# Varying an antibody Fv against Mini-ribonuclease 3

The starting antibody Fv covered a mostly polar surface of Mini-ribonuclease 3 from Bacillota, made up of two helical stretches and part of the acidic C-terminal tail. All structures and binding outcomes described here were predicted by computation, with no measurements behind them.

Target sequence: MMDYRQINPLLLAYVGDAVFDLYVRAKLVKTMQLPVQELHKKATHYVRAAGQDAALQRLQSQLTETEAEIVRRGRNTKSRVPKNTGPAAYRRATGFEALLGWLYLTGQKARLEELLAQLAIGEEDEK

Starting Fv: VH: QVQLVQSGAEVKKPGASVKVSCKASGWTRNGKLIHWVRQAPGQGLEWMGYINIYAGTKKYNEKFRGKATMTSDTSASTAYMELSSLRSDDTAVYYCARHILKHNGFGYWGQGTTVTVSS VL: DIVMTQSPSTLSASVGDRVTITCKASQDVNNNLAWYQQKPGKAPKLLISDATSKASGVPSRFSGSGSGTEFTLTISSLQPDDFATYFCQQYGANTWTFGQGTKLEIK

Folding the sequences together gives this model.
């Protein structure tokens, strides 16, 4: 398995950004019958830094030690924080993306799907 | 609707084992964890761990590692917890629980299974 | 493990009173906190998740507040149905833990 310590966390986050965006878009299309403009608005709430921060907080207790360390490395990486985003939320979102990128690049599809499914994106209560 | 139905009460002698079941109905195949929580008589709640019925992944509270073994049957939407080498202080109500879709609070609880260990 | 300490352990109050129950975490759990109500012989019932979000069907008199290490459950006007034991629970760390409980009794 690829050693996450040998890869720039920003490169992992670069991949993870796309992984999460794809997952969110696919999930919303499958679960909601809405025009594309409305789906885009809903997707944006999940994929923006605040949405990714919320996702990480929901999953944090389920992470392995390795996964948590990858998140921590991504969170602690120096990067330019966008003007419209709180610095702490942005850094936590970068950590989340780094985790998703690493799981994707190391072929851990089942683990990636297990974690993302917990977010119940676009789902209503099953009652 | 989501419902969790547990197996019935058990009376056991010290040294025996017991297997509690928790059948989830209304359960979706995506990523739902079944948690186990115990409550000794007159006491508070203790989280024992979870199993993902779909993926089969598990996490134990280390206090219960070796005492509890969690398994599942995905096709039956059923989680199991086996308690081994029973002692009188294992007497408790054992609950299965599931978080709500939007947050990690346990919105769905089984009715509880009372396990009584006495000589 | 993160220790969750509730205050008070027992609270006596009358119908109509405003009551507060506090839960302190030994480490920062962000907003990863739930509140439960439990009556004798019954499973716990979820009141609040993510520190402030009311669960479906929970009366408006219940509210949750706080983040990080200090959290409060408030019942604005106590009703007869509210006499029960209340638990907080954190789910922000590897091992999830409950507070020891607060028994709310009729005065």
């Amino acid at each position: 398995m690829m050693d996450y310590r040998q890869i720039n966390p920003l490169l992992l986050a670069y991949v993870g950004d796309a992984v999460f965006d794809l997952y969110v878009r696919a999930k919303l299309v499958k679960t909601m019958q809405l025009p594309v403009q409305e789906l885009h608005k809903k997707a944006t709430h999940y994929v923006r830094a605040a949405g990714q921060d919320a996702a990480l907080q929901r999953l944090q207790s389920q992470l392995t030690e390795t996964e948590a360390e990858i998140v921590r490395r991504g969170r602690n990486t120096k990067s330019r924080v966008p003007k419209n985003t709180g610095p702490a939320a942005y850094r936590r979102a970068t950590g989340f993306e780094a985790l998703l990128g690493w799981l994707y690049l190391t072929g851990q599809k089942a683990r990636l799907e297990e974690l993302l499914a917990q977010l119940a994106i676009g789902e209503e209560d099953e009652k | 609707q989501v419902q969790l139905v547990q197996s019935g009460a058990e009376v056991k002698k010290p040294g025996a084992s017991v297997k509690v079941s928790c059948k989830a109905s209304g359960w979706t195949r995506n990523g739902k964890l079944i948690h186990w929580v115990r409550q000794a008589p007159g006491q508070g709640l203790e989280w024992m761990g979870y199993i993902n019925i779909y993926a089969g992944t598990k996490k134990y509270n280390e206090k219960f590692r070796g005492k509890a073994t969690m398994t599942s049957d995905t096709s039956a939407s059923t989680a199991y917890m086996e308690l081994s080498s029973l002692r009188s202080d294992d007497t408790a109500v054992y609950y299965c629980a599931r978080h709500i879709l939007k947050h990690n609070g346990f919105g769905y609880w089984g009715q509880g299974t009372t396990v009584t260990v006495s000589s | 493990d993160i220790v969750m300490t509730q205050s008070p352990s027992t609270l006596s109050a009358s119908v109509g009173d405003r009551v507060t129950i506090t839960c302190k975490a030994s480490q920062d759990v962000n907003n990863n906190l739930a509140w439960y109500q439990q009556k004798p012989g019954k499973a716990p019932k979820l009141l609040i998740s993510d520190a402030t979000s009311k669960a479906s069907g929970v009366p408006s008199r219940f509210s949750g507040s706080g983040s990080g290490t200090e959290f409060t459950l408030t019942i604005s006007s106590l009703q007869p149905d509210d006499f029960a034991t209340y638990f907080c629970q954190q789910y922000g760390a590897n091992t999830w833990t409950f507070g020891q409980g607060t028994k709310l009794e009729i005065k």

Residues are numbered sequentially along each chain, without an antibody numbering scheme. One target helix presented Gln57, Arg58, Ser61 and Gln62, while the other presented Glu114 and Gln118 and led into the tail. Each round made one or two swaps in the reference, meaning the best design up to that point.

## Round 1: heavy Leu101Thr and light Ser56Trp

Heavy Leu101, in CDR-H3, lay against target Ala120, Glu123, Glu124 and Asp125, and its backbone hydrogen-bonded to target Arg58. Light Ser56, in CDR-L2, had no lasting contact. With threonine and tryptophan in their places, predicted affinity for the target increased, and this variant became the reference.

Heavy Thr101 kept the Arg58 bond and engaged target Glu126 through both backbone and side chain. Light Trp56 rested against target Glu126 and Lys127, bonding to the latter's backbone. Heavy Ile100 and Tyr108 also reached Glu126, and heavy Lys102 formed a salt bridge with target Asp125. A small hydrogen-bond donor and a broad ring probably suited the polar tail, though neither swap was tested alone.

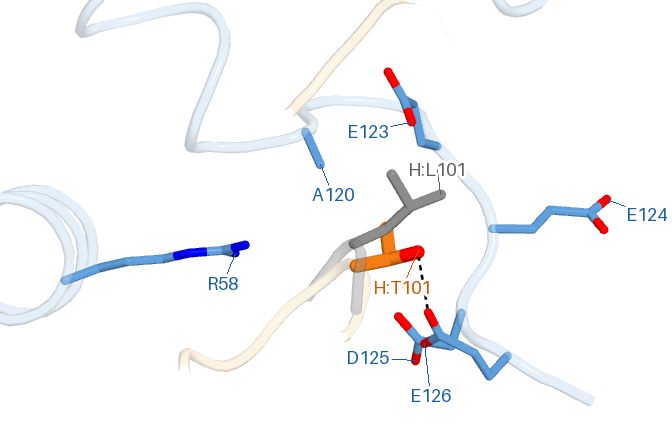
Heavy Leu101Thr, with the old side chain gray, the new one orange, and target Arg58, Ala120 and Glu123 through Glu126 blue. The close-ups each come from a single predicted structure, whose polar contacts are dashed; a bond that most other predictions lack is treated as absent in the text.

## Round 2: light Asn32Gln

Light Asn32, in CDR-L1, only grazed target Gln57. The modeled complex suggested that glutamine here tightened binding relative to the reference, and the swap was carried forward.

Light Gln32 now packed against Gln57. Its extra methylene likely gave the same amide chemistry enough reach to meet the helix.

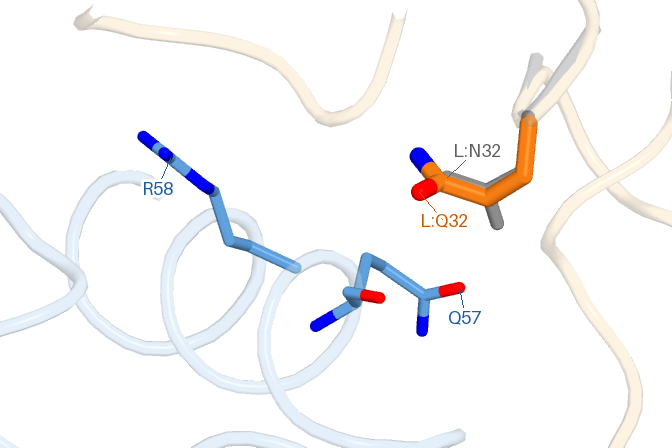
Light Asn32Gln beside target Gln57 and Arg58.

## Round 3: heavy Leu33Met and light Tyr91Lys

Heavy Leu33, in CDR-H1, leaned on target Gln118, while light Tyr91, in CDR-L3, just brushed target Ser61. The two swaps appeared to leave predicted affinity far lower, and the reference stood.

The variant could not be placed reliably on the target, so there were no new contacts to interpret. A more flexible side chain at one site, a charge replacing a ring at the other, or both may have been responsible.

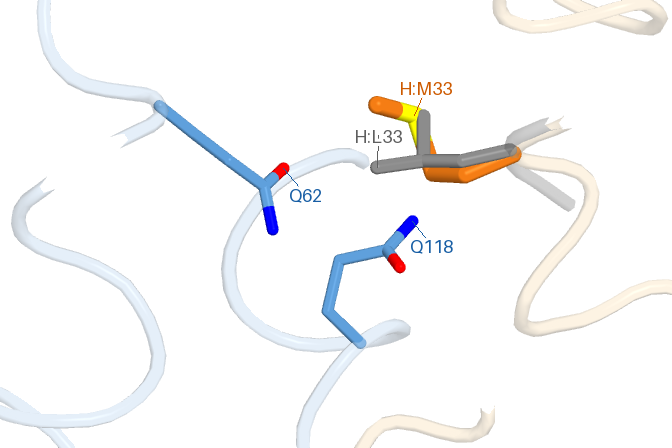
Heavy Leu33Met, overlaid on the reference pose, with target Gln62 and Gln118.

## Round 4: heavy Thr101Tyr and heavy Lys102Gln

Heavy Thr101 bonded to target Arg58 and Glu126. Its neighbor Lys102 bonded to target Tyr46 and Arg58 and lay against Asp125. The double variant's computed affinity decreased sharply, and neither swap was kept.

Heavy Tyr101 settled against the tail residues that leucine had once covered, and heavy Gln102 bonded to the backbone of target Glu123. The Tyr46 bond disappeared, as did the contacts of heavy positions 100, 101 and 108 with Glu126. Giving up that network, along with a positive charge beside an acidic tail, plausibly outweighed the new packing.

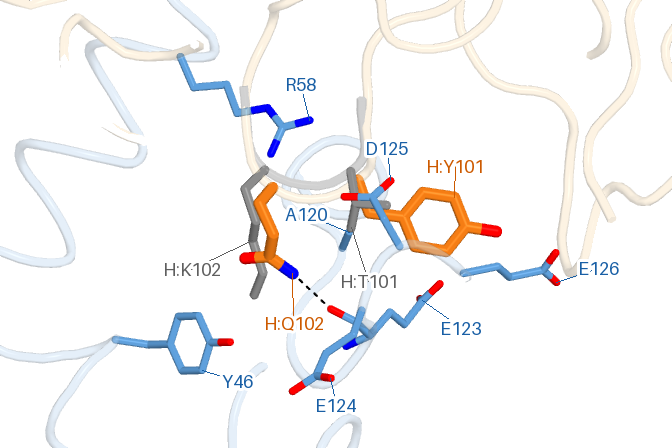
Heavy Thr101Tyr and Lys102Gln with target Tyr46, Arg58, Ala120 and Glu123 through Glu126.

## Round 5: heavy His103Glu

Heavy His103, in CDR-H3, made only glancing contact with target Arg58. Modeling suggested that glutamate loosened binding greatly, so the reference was unchanged.

No dependable binding arrangement emerged. Although glutamate might seem a natural partner for arginine, this loop also faced the acidic tail, which may have repelled the added charge.

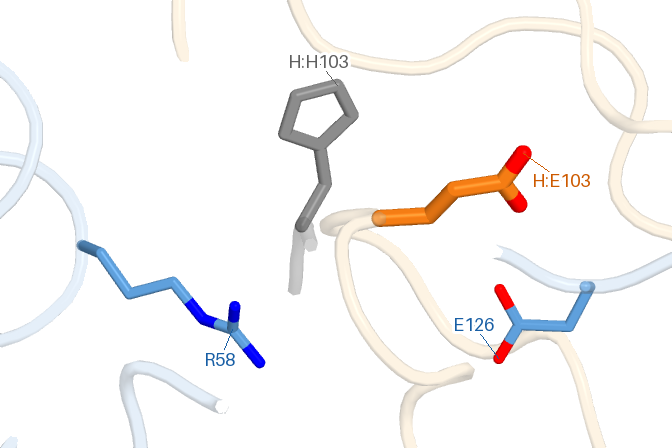
Heavy His103Glu, overlaid on the reference pose, with target Arg58 and Glu126.

## Round 6: heavy Thr57Lys

Heavy Thr57, in CDR-H2, packed against target Glu114 and hydrogen-bonded to it. Lysine seemed to leave expected affinity much lower and was not retained.

Instead of pairing with Glu114, heavy Lys57 ended up near the positively charged target Arg111. Heavy Ala55 also lost touch with Glu114, although heavy Lys102 gained bonds to the tail's backbone. The long side chain probably overshot threonine's partner and met repulsion.

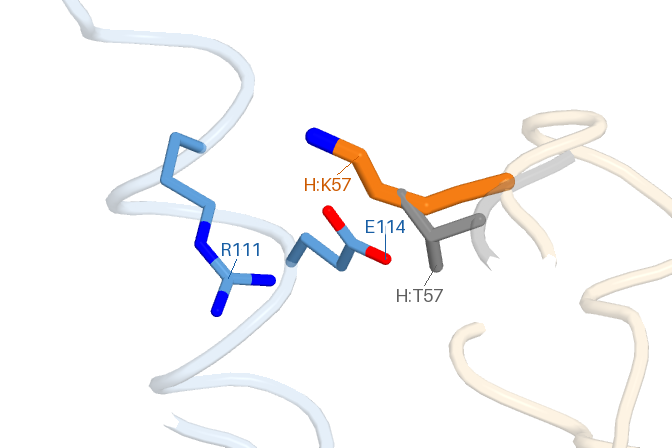
Heavy Thr57Lys with target Arg111 and Glu114.

## Round 7: heavy Ile100Tyr and light Trp56Tyr

Heavy Ile100 touched target Glu126 and bonded through its backbone to target Arg58. Light Trp56 covered target Glu126 and Lys127. With tyrosine at both positions, predicted affinity decreased, and the reference stayed in place.

Heavy Tyr100 still met Glu126, but neither it nor heavy His99 bonded to Arg58. Light Tyr56 reached only Lys127, while heavy Lys102 gained contact with target Ala120. The looser hold on Arg58 or the smaller ring over the tail could each have contributed.

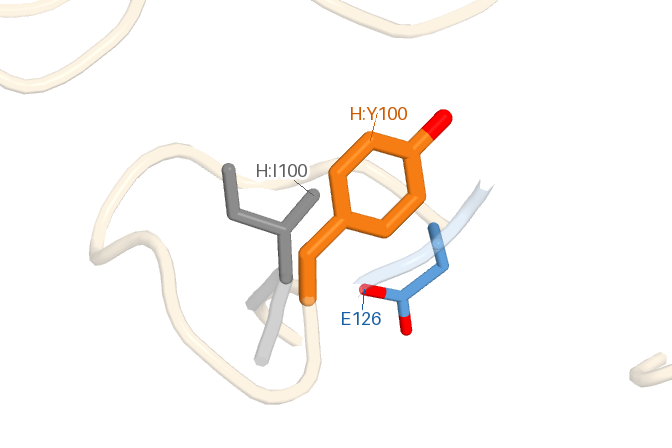
Heavy Ile100Tyr beside target Glu126.

## Round 8: heavy Asn104Tyr

Heavy Asn104, in CDR-H3, hydrogen-bonded to the backbone of target Arg58. The model suggested that tyrosine loosened binding severely compared with the reference, and the swap was dropped.

The variant's position on the target was uncertain. A compact amide can sit close to a helix backbone, where a bulky ring probably could not fit.

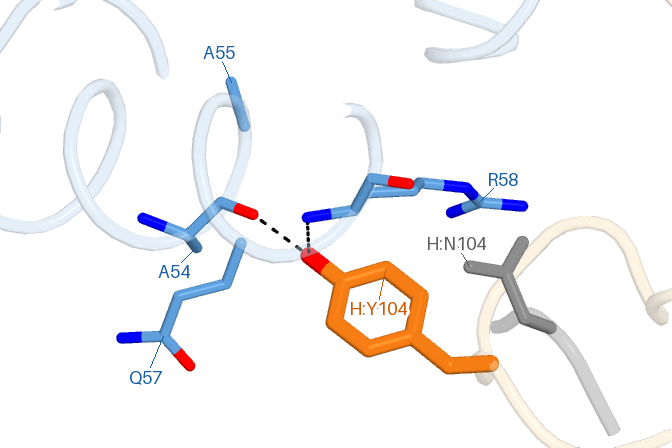
Heavy Asn104Tyr with target Ala54, Ala55, Gln57 and Arg58.

## Round 9: light Tyr91Phe

This swap removed only the hydroxyl of light Tyr91, a residue that scarcely met target Ser61. It appeared to leave computed affinity far lower, so tyrosine stayed.

No trustworthy complex was obtained, and the slight original contact did not explain the loss. The hydroxyl may have supported loop structure within the Fv.

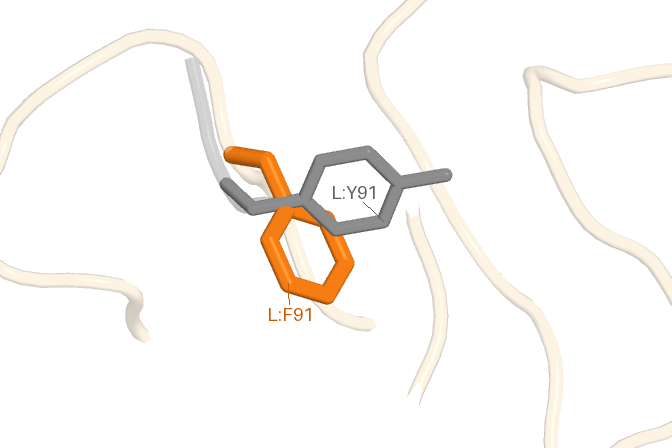
Light Tyr91Phe, overlaid on the reference pose, with no target residue near enough to draw.

## Round 10: heavy Ile53Pro

Heavy Ile53, in CDR-H2, had no persistent contact with the target. The proline variant's predicted affinity increased, making it the new reference.

Proline made no lasting contact either. Elsewhere, heavy Lys32 gained a salt bridge with target Glu123, and heavy Lys102 left target Asp125 for Ala120 and the Glu123 backbone. Heavy Ile100 lost its bond to target Arg58. Because proline restricts backbone motion, it may have acted indirectly by adjusting how the loops sat.

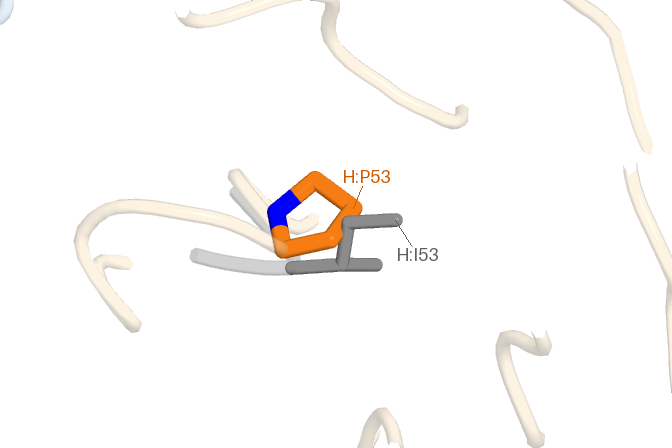
Heavy Ile53Pro, with no target residue near enough to draw.

## Round 11: heavy Thr57Trp and heavy Lys102Tyr

Heavy Thr57 still held target Glu114, while heavy Lys102 contacted target Tyr46, Arg58, Ala120 and Glu123. Modeling suggested that aromatic residues at both sites greatly loosened binding, and the pair was set aside.

The variant had no well-defined placement. Crowding near Glu114 and loss of positive charge near the tail were both plausible causes, but this round could not separate them.

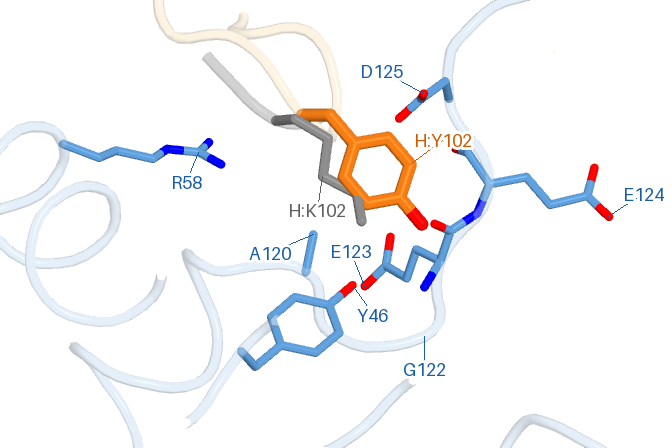
Heavy Lys102Tyr, overlaid on the reference pose, with target residues including Tyr46, Arg58, Ala120 and Glu123.

## Round 12: heavy Leu33Ala

Heavy Leu33, which rested against target Gln118, was trimmed to alanine. This seemed to leave predicted affinity much lower, and leucine was retained.

The complex was too uncertain to read. Since this swap came alone, it suggested that leucine's bulk mattered, either against Gln118 or in supporting neighboring loops.

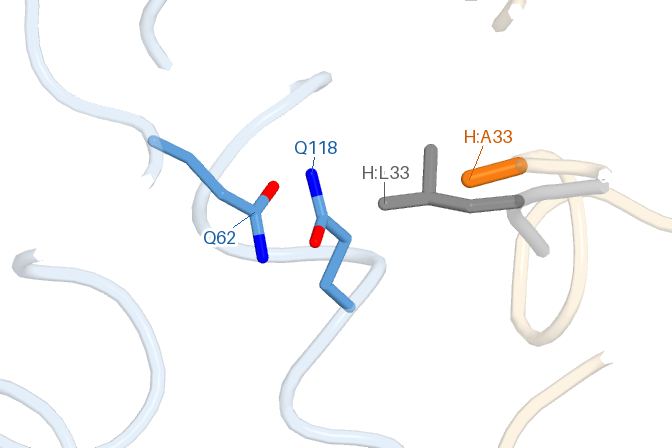
Heavy Leu33Ala, overlaid on the reference pose, with target Gln62 and Gln118.

## Round 13: heavy Lys102Asp

This swap reversed the charge of heavy Lys102, which bonded to target Tyr46, Arg58 and Glu123 and lay against Ala120. The variant's expected affinity decreased steeply, and the reference held.

Of those contacts, heavy Asp102 kept only the backbone bond to Arg58, and it sat near the like-charged target Asp125. Heavy Thr101 shifted toward target Glu123 through Asp125, while several contacts with Glu126 vanished. Repulsion likely pushed the tail into a less favorable arrangement.

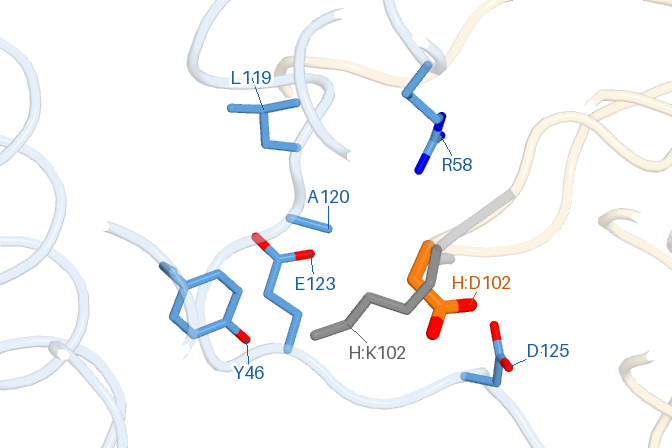
Heavy Lys102Asp with target Tyr46, Arg58, Leu119, Ala120, Glu123 and Asp125.

## Round 14: heavy Leu33Thr and light Tyr91Asn

Heavy Leu33 packed against target Gln118, and light Tyr91 by now bonded through its backbone to target Ser61. The model suggested that the smaller, polar pair loosened binding greatly, so neither was adopted.

No reliable geometry was available to explain the result. It agreed with the earlier single swaps at both sites, and either change might have been enough.

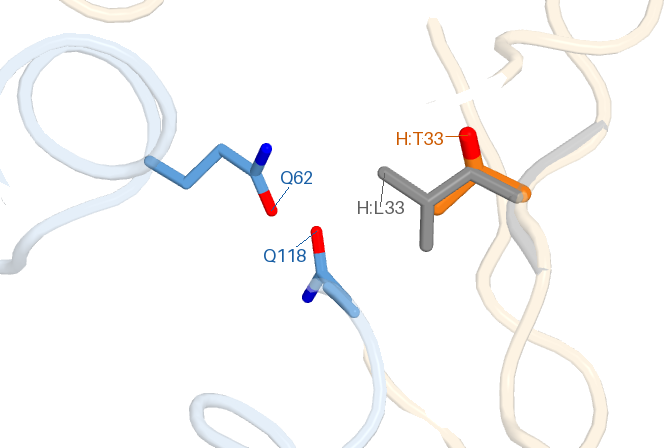
Heavy Leu33Thr, overlaid on the reference pose, with target Gln62 and Gln118.

## The best design and what the predictions favored

The best design was the reference from round 10, carrying heavy Ile53Pro and Leu101Thr with light Asn32Gln and Ser56Trp. Its predicted binding was far better than that of the starting Fv.

Final Fv: VH: QVQLVQSGAEVKKPGASVKVSCKASGWTRNGKLIHWVRQAPGQGLEWMGYINPYAGTKKYNEKFRGKATMTSDTSASTAYMELSSLRSDDTAVYYCARHITKHNGFGYWGQGTTVTVSS VL: DIVMTQSPSTLSASVGDRVTITCKASQDVNNQLAWYQQKPGKAPKLLISDATSKAWGVPSRFSGSGSGTEFTLTISSLQPDDFATYFCQQYGANTWTFGQGTKLEIK

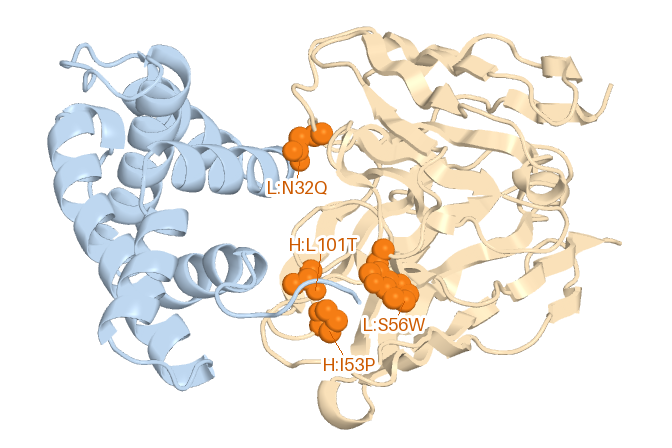
The whole final complex, with the target pale blue, the binder pale orange and side chains that differ from the start as orange spheres.

Along the target's acidic tail, the predictions favored hydrogen-bond donors and positive charge. Heavy Thr101 and light Trp56, introduced together, surrounded target Glu126 alongside heavy Ile100 and Tyr108, while heavy Lys32 and Lys102 held target Glu123.

On the helices, they favored neutral side chains of suitable length: short, polar heavy Thr57 at target Glu114, the compact amide of heavy Asn104 at target Arg58, the longer light Gln32 at target Gln57, and hydrophobic heavy Leu33 at target Gln118. Heavy Pro53 and light Tyr91 were preferred despite little or no direct contact.

The predictions argued against acidic residues at heavy 102 and 103, lysine at heavy 57, a bulky ring at heavy 104, trimming heavy Leu33, and removing the hydroxyl of light Tyr91.